# Side-chain substitutions in a minibinder against a Bacteroidota LEA-2 protein

Target sequence: MFKWIVGGLAAFFSIRYLSRLQRASTNITSRIRVSIHKVNLTGIELKAAVQIQNPNPVTLKLQHPFVKILFKDKLLGSSSIENSIIEIPENSQKDFDLRIQSAGWLTLIQILGTKVVSDIRSANPIELKIQTQIITRVNGLPYEQFDNIILKL

Starting binder sequence: DEPSAETVERIEEKLAEVFARYADEGDEEGEFDFDDDPEGQEKAQEFVRELILAFYDVEEEAAA

This is the structural model for those sequences.
């Protein structure tokens, strides 16, 4: 009986604490640019230049971000997963250069589809509307952010 | 829908031909680095476009 009362109070304060952390974590702004960094026989390595802004009056601790790049909900490539912790001081920002290894060429071609070939042959500009997905933990809580950007090919 | 082993081999030959045309740019064997500036990205885009075309040219030949 006493254990149930203590458990209820602990759950209540834990929920309030998580709510404060969640509000701080949702007050993060990011910008991302994607460019072609390397090309080889196994695929394409993209570079994601990510800027994360912390406008909060507290330092945030983030797990090193993991980035996926999608086209029409299909995965073009992802960065490496790293478990290091990154601190972003209060009212500051931090820049990240992430390397994103694509799928292999056969898979890339299947994802891009035949419209890309038609555009190349017609000398039309190729602007892929891609979605970026930033995945991290902010102060230990799961965090995701999606952005839509244009990748020029 | 899976390309035959012959088609895959032909694609690899075609890719190697494209890479060989770019080899004179002082790049390491089989890997090309590109700067983020507009000129570097234009070169990267041209290279990627040629590689994409090489894949589709082979697939069209195999389907014919």

The target is a late embryogenesis abundant protein LEA-2 subgroup domain-containing protein from Bacteroidota, and the binder is a 64-residue miniprotein. The site combines a target strand edge, S35 to N40, with a largely hydrophobic helical surface that includes W105, I109, V116 and I120. A short binder strand pairs with that edge, the binder's second helix lies across the site, and its first helix adds further contacts. Acidic binder residues form salt bridges with target K38, K47 and R121.

All structures and effects of substitutions described here come from computational prediction, not measurement.

## 1. D36E

Binder D36, in the loop after the strand, hydrogen-bonds to target S35 and forms a salt bridge with target K47. If D36E is made, the mutant is predicted to roughly match the starting design, which is retained.

E36 loses the hydrogen bond but pairs with target R33 as well as K47. The longer side chain appears to trade one polar interaction for another while preserving the charge match.

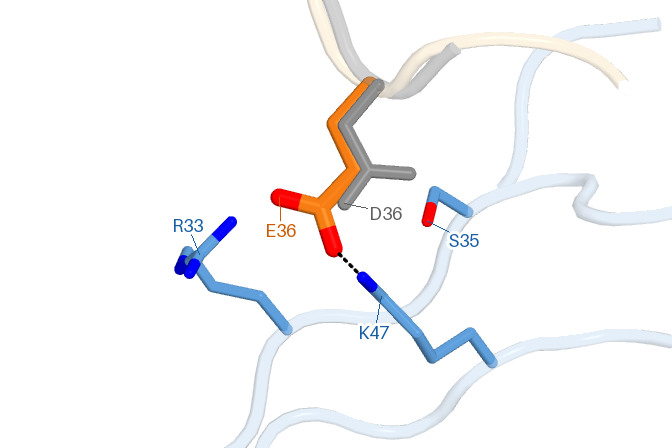
D36E with target R33, S35 and K47, showing the old side chain in gray, the new one in orange and target residues in blue. These views use one predicted model apiece and draw its polar contacts as dashes; the text goes by what most predictions agree on, which may be fewer bonds.

## 2. F34Y

On the binder strand, F34 forms a backbone hydrogen bond with target H37 and rests against target V39. Set against the starting design, the F34Y mutant is predicted to bind tighter, and it becomes the best design so far.

Y34 makes the same contacts. Nearby, binder F32 now meets target V39, and the salt bridge to target K38 passes from binder E31 to D33. The hydroxyl has no evident partner, so the gain may reflect a small adjustment of the strand.

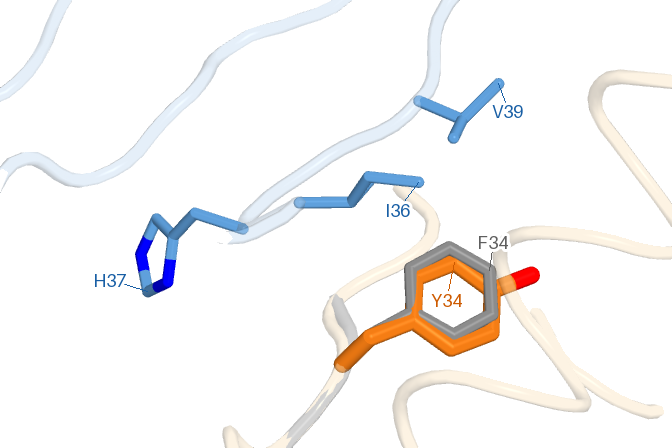
F34Y with target I36, H37 and V39.

## 3. Y34I

Binder Y34 pairs with the backbone of target H37 and touches target V39. Bearing the Y34I substitution, the binder is predicted to bind far less strongly than the best design so far, so tyrosine stays.

I34 contacts target I36 and H37 but loses the backbone hydrogen bond and the V39 contact, while binder D33 disengages from target K38. A short, branched side chain probably cannot seat the strand as an aromatic ring does.

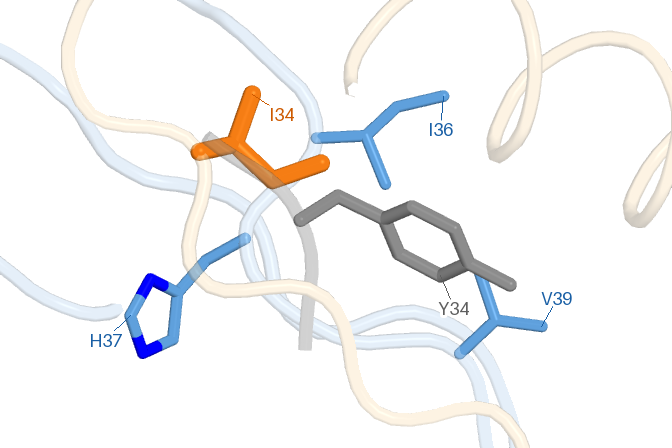
Y34I with target I36, H37 and V39.

## 4. F32V

Consider F32V, at a binder strand residue that both lies against target V39 and hydrogen-bonds to its backbone. Relative to the best design so far, predicted affinity is essentially unchanged, and the substitution is not kept.

V32 retains the hydrogen bond without the packing. Binder G30 gains a backbone bond to target L41, and binder E31 replaces D33 as the partner of target K38. The extended backbone pairing may offset the missing ring.

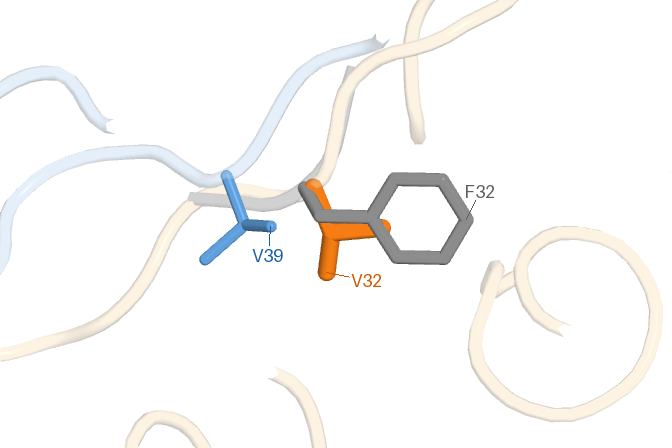
F32V with target V39.

## 5. F47N

F47, on the binder's second helix, presses against target V39. With F47N present, the binder's hold is expected to loosen greatly, and the best design so far stands.

N47 only grazes target V39, which also loses its packing with binder F32. Binder Q45 and Y56 lose hydrogen bonds to target K152 and G113, respectively. A small polar amide is probably a poor cover for this hydrophobic spot.

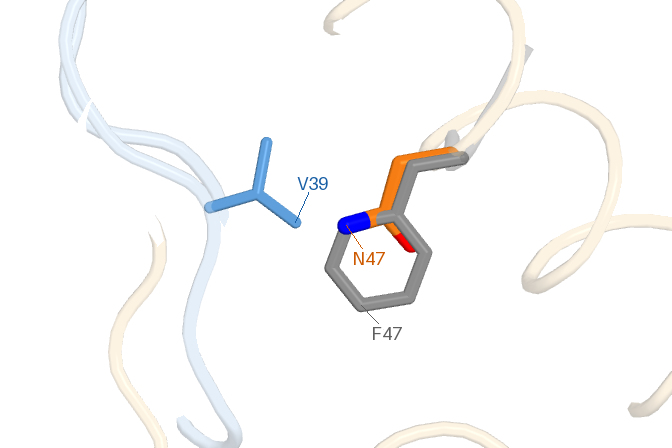
F47N with target V39.

## 6. Q41R

Binder Q41, early in the second helix, touches target S35 and I36 and hydrogen-bonds to the I36 backbone. Computationally, the binder carrying Q41R binds comparably to the best design so far, which remains in place.

R41 makes no lasting contact, and binder D33 leaves target K38. In the first helix, however, binder E12 and L15 reach target L106, and binder F19 reaches target W105. These gains may balance the losses.

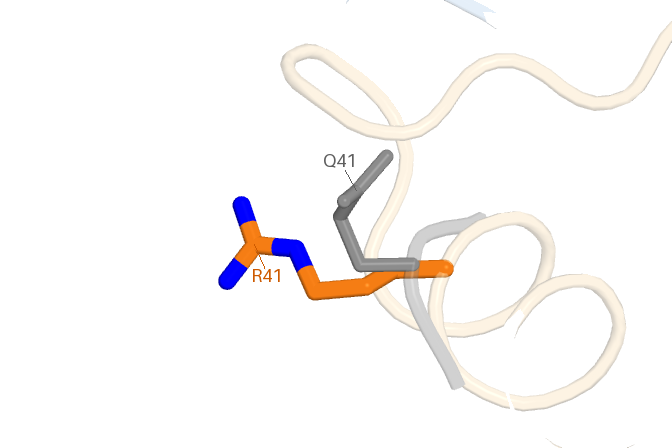
Q41R with the old binder laid onto the new pose and no target residue close enough to be drawn.

## 7. L51A

Binder L51 meets target W105 from the middle of the second helix. If L51A is made, the best design so far is predicted to remain the better binder by a wide margin.

A51 still touches target W105, but binder F32 loses its backbone bond and packing with target V39, and binder D36 loses its bond to target S35. Removing most of the leucine may leave a gap that unsettles the strand pairing.

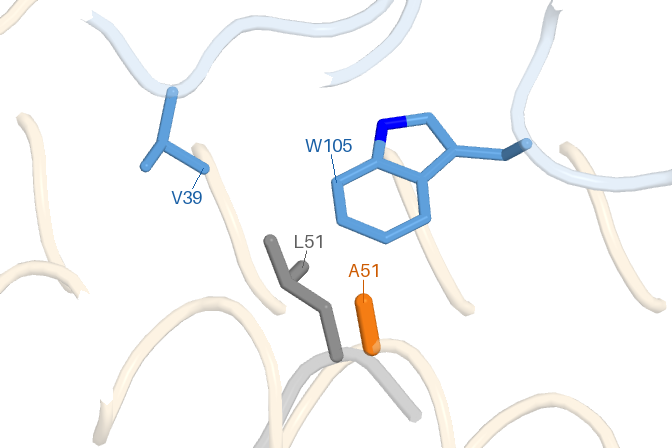
L51A with target V39 and W105.

## 8. A44M

The methyl group of binder A44, in the second helix, sits against target I36. Set against the best design so far, the A44M mutant is predicted to bind far more weakly and is discarded.

The mutant cannot be placed reliably on the target, so its contacts are uncertain. One plausible explanation is that the helix approaches the target too closely here to accommodate methionine.

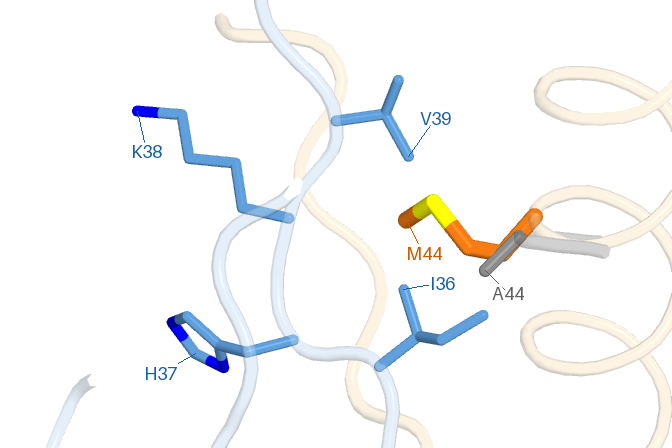
A44M with target I36, H37, K38 and V39.

## 9. D36L

The carboxylate of binder D36 sits in a loop that engages target S35 and K47. Bearing the D36L substitution, the binder is predicted to bind less strongly than the best design so far, and aspartate is retained.

L36 lies against target K47 without the salt bridge or the S35 hydrogen bond, and binder Q41 also loses contact with target S35. Since glutamate is tolerated, the missing negative charge is the likely cost.

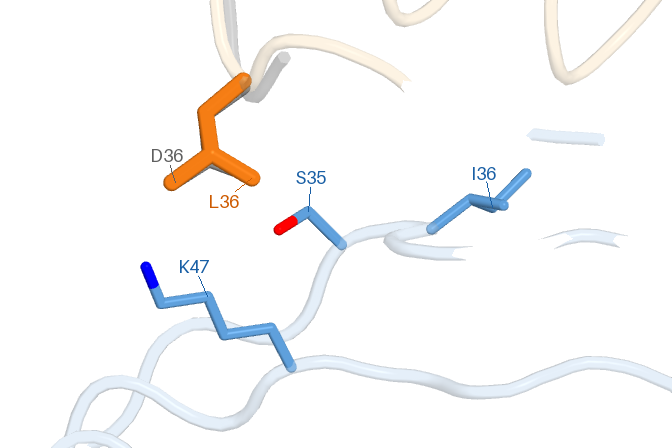
D36L with target S35, I36 and K47.

## 10. F19W

Consider F19W, in the binder's first helix, where phenylalanine contacts target N40 and L41. Relative to the best design so far, predicted affinity is lowered, and the substitution is dropped.

W19 keeps those contacts and adds target V39. However, binder F32, Q41 and R49 lose packing against target V39, S35 and L153, respectively. The larger ring may fit only at the expense of other parts of the interface.

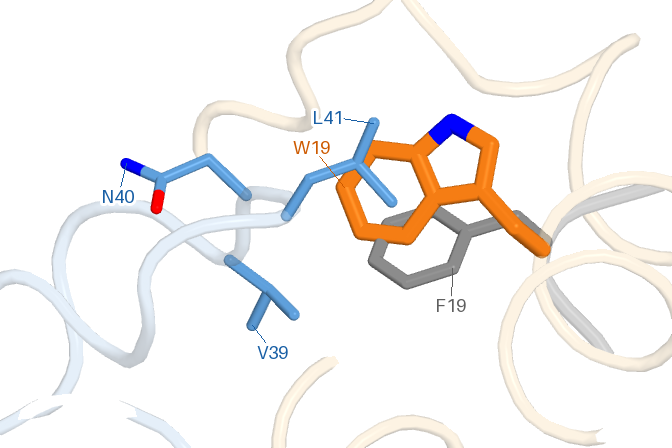
F19W with target V39, N40 and L41.

## 11. D36N

D36N puts a neutral amide of similar shape in place of the binder aspartate that bonds to target S35 and K47. With it present, the binder's modelled hold loosens sharply, leaving the best design so far unchanged.

N36 has no persistent target contact, and binder Q41 separates from target S35. The result supports a need for charge, as aspartate and glutamate both outperform the neutral residues tried. Leucine may suffer less because it still touches target K47.

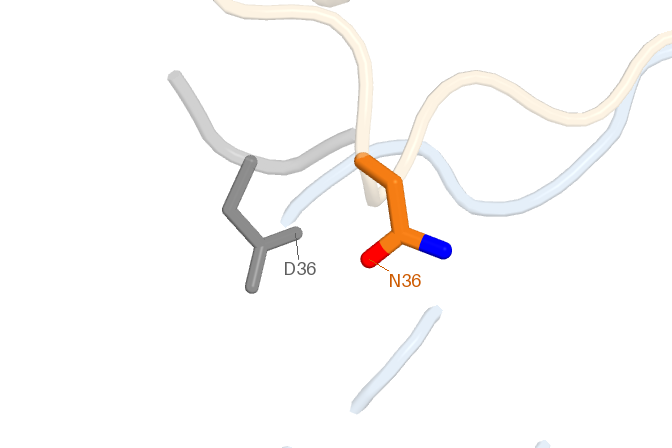
D36N with the old binder laid onto the new pose and no target residue near enough to be drawn.

## 12. F55I

Late in the second helix, binder F55 contacts target L106 and I109. Computationally, the binder carrying F55I binds favorably compared with the best design so far, and F34Y+F55I is carried forward.

I55 keeps target I109 and exchanges L106 for W105, with no contact changes elsewhere. The compact aliphatic side chain may fit beside the tryptophan better than a phenyl ring does.

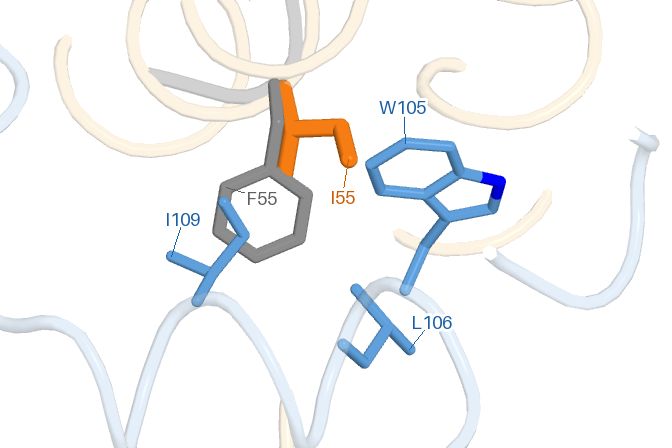
F55I with target W105, L106 and I109.

## 13. Q45A

Binder Q45, in the second helix, lies against target K152 and L153 and hydrogen-bonds to the K152 backbone. If Q45A is made, the best design so far is predicted to be roughly matched, so it is not replaced.

A45 touches only target L153. Binder V48 also gains contact with L153, while binder I52 loses target V116. The glutamine's hydrogen bond seems to contribute little, or else to be replaceable by nonpolar contact.

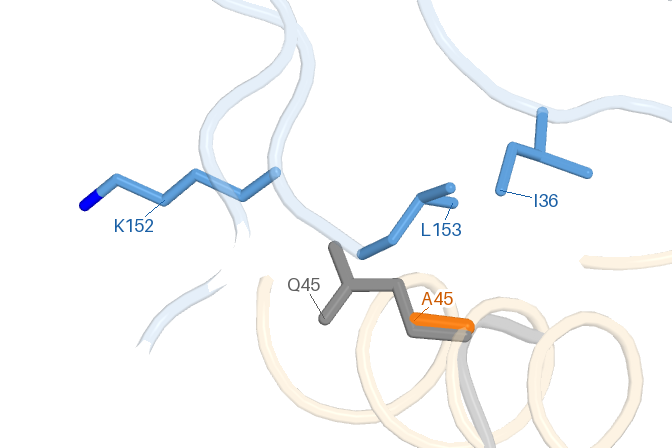
Q45A with target I36, K152 and L153.

## 14. L51T

L51T introduces a smaller, partly polar residue where binder L51 meets target W105. Compared with the best design so far, the mutant is predicted to bind more weakly and is set aside.

T51 still touches target W105, and no other contacts change, so they do not explain the decline. Together with L51A, the result suggests that leucine's hydrophobic bulk matters beyond simply reaching the tryptophan.

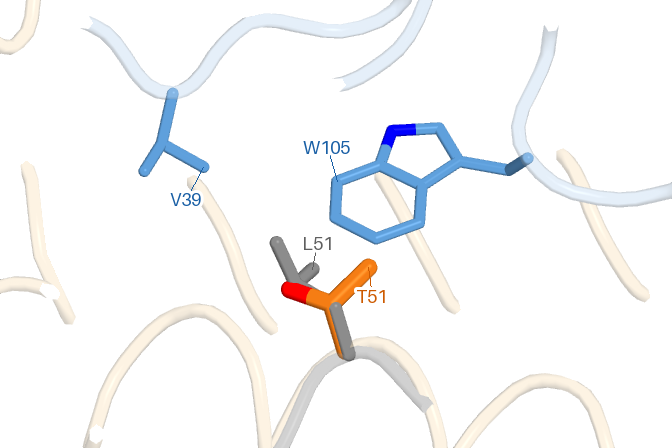
L51T with target V39 and W105.

## 15. F19M

In the best design so far, binder F19 covers target V39, N40 and L41. Bearing the F19M substitution, the binder is expected to bind less strongly, so phenylalanine stays.

M19 retains target N40 and L41 but loses V39. The salt bridge from binder D33 to target K38 also disappears, among other shifts. With both flexible methionine and bulky tryptophan faring worse, this position appears to suit the size and rigidity of a phenyl ring.

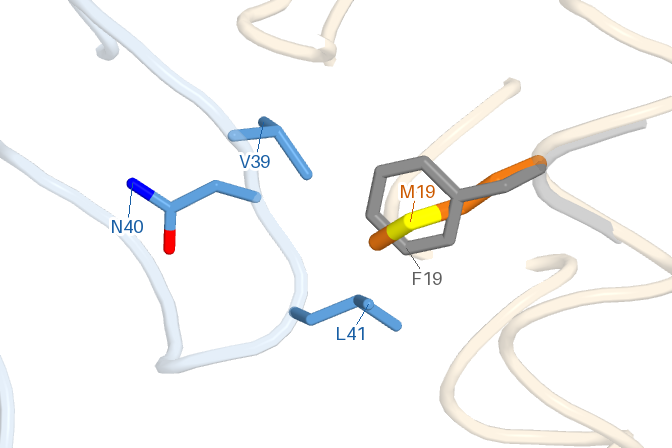
F19M with target V39, N40 and L41.

## 16. Y56P

Consider Y56P, in the second helix, where binder Y56 contacts target I109, T114 and V117 and hydrogen-bonds to the backbone of target I109 and G113. Relative to the best design so far, computed affinity is lowered, and tyrosine is kept.

P56 maintains none of these interactions. Their loss probably explains the decline, and proline, which lacks a backbone amide hydrogen, may also distort the helix.

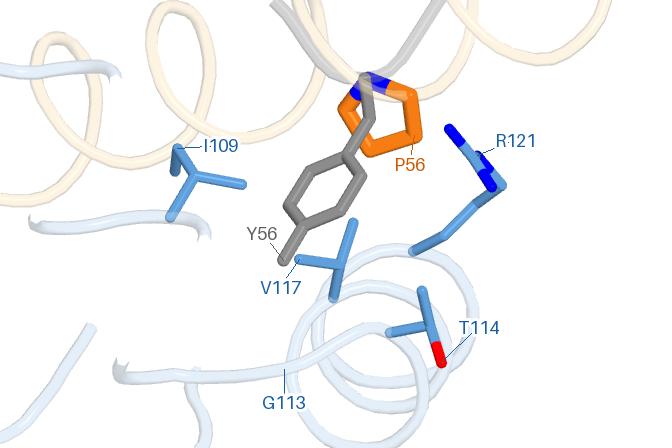
Y56P with target I109, G113, T114, V117 and R121.

## 17. Y34L

Binder Y34 joins the target strand through a backbone bond to H37 and contact with V39. With Y34L present, the binder's hold is predicted to become much looser than that of the best design so far, and the substitution is rejected.

L34 makes no stable target contact. Binder F32 loses its backbone bond to target V39, and binder D33 releases target K38. Both leucine and isoleucine disrupt the pairing, suggesting that hydrophobicity without an aromatic ring is insufficient here.

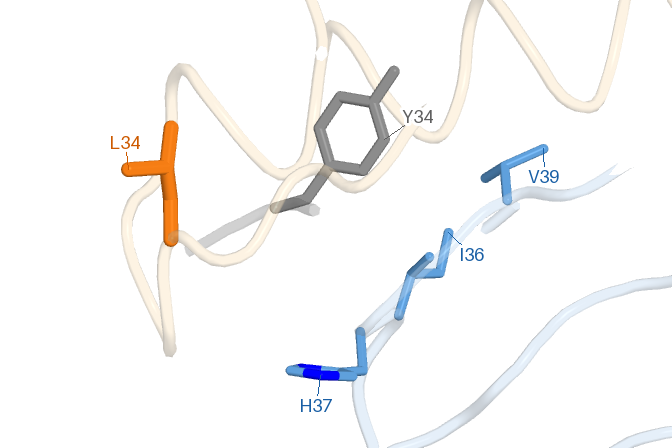
Y34L with target I36, H37 and V39.

## Final design and target preferences

The best design overall is F34Y+F55I. It is predicted to bind far better than the starting design, and its interface is modelled with confidence.

Final binder sequence: DEPSAETVERIEEKLAEVFARYADEGDEEGEFDYDDDPEGQEKAQEFVRELILAIYDVEEEAAA

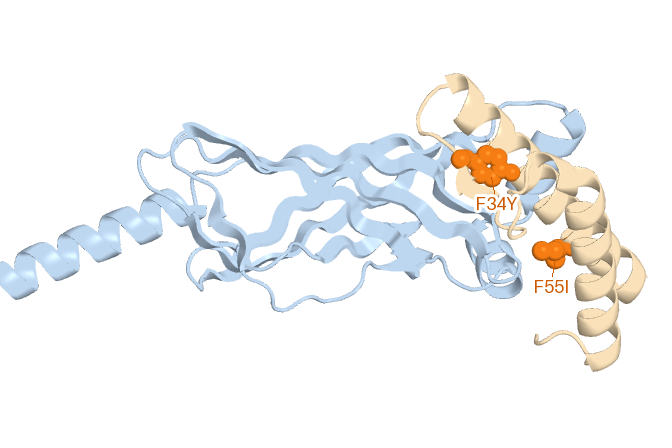
The whole final complex, with the target in pale blue, the binder in pale orange and the side chains changed by F34Y+F55I as orange spheres.

Along the target's strand edge, the predictions favor backbone pairing from binder positions 32 and 34 to target V39 and H37. They favor an aromatic residue at binder position 34, preferably tyrosine, and an acidic residue at 36 facing target K47. Around target V39, phenylalanine is the best residue tried at binder positions 19 and 47, while a small alanine at 44 suits the approach to target I36.

On the helical surface, the predictions favor binder L51 and I55 against target W105, with binder Y56 reaching target I109 and G113. Binder V48, R49, I52 and L53 also line the interface, and binder D57 and E60 pair with target R121, although their contributions are untested. Binder positions 32, 41 and 45 each tolerate the replacement tried.

The predictions argue against aliphatic residues at binder position 34, neutral ones at 36, added bulk at 44, small or polar side chains at 47 and 51, tryptophan or methionine at 19, and proline at 56.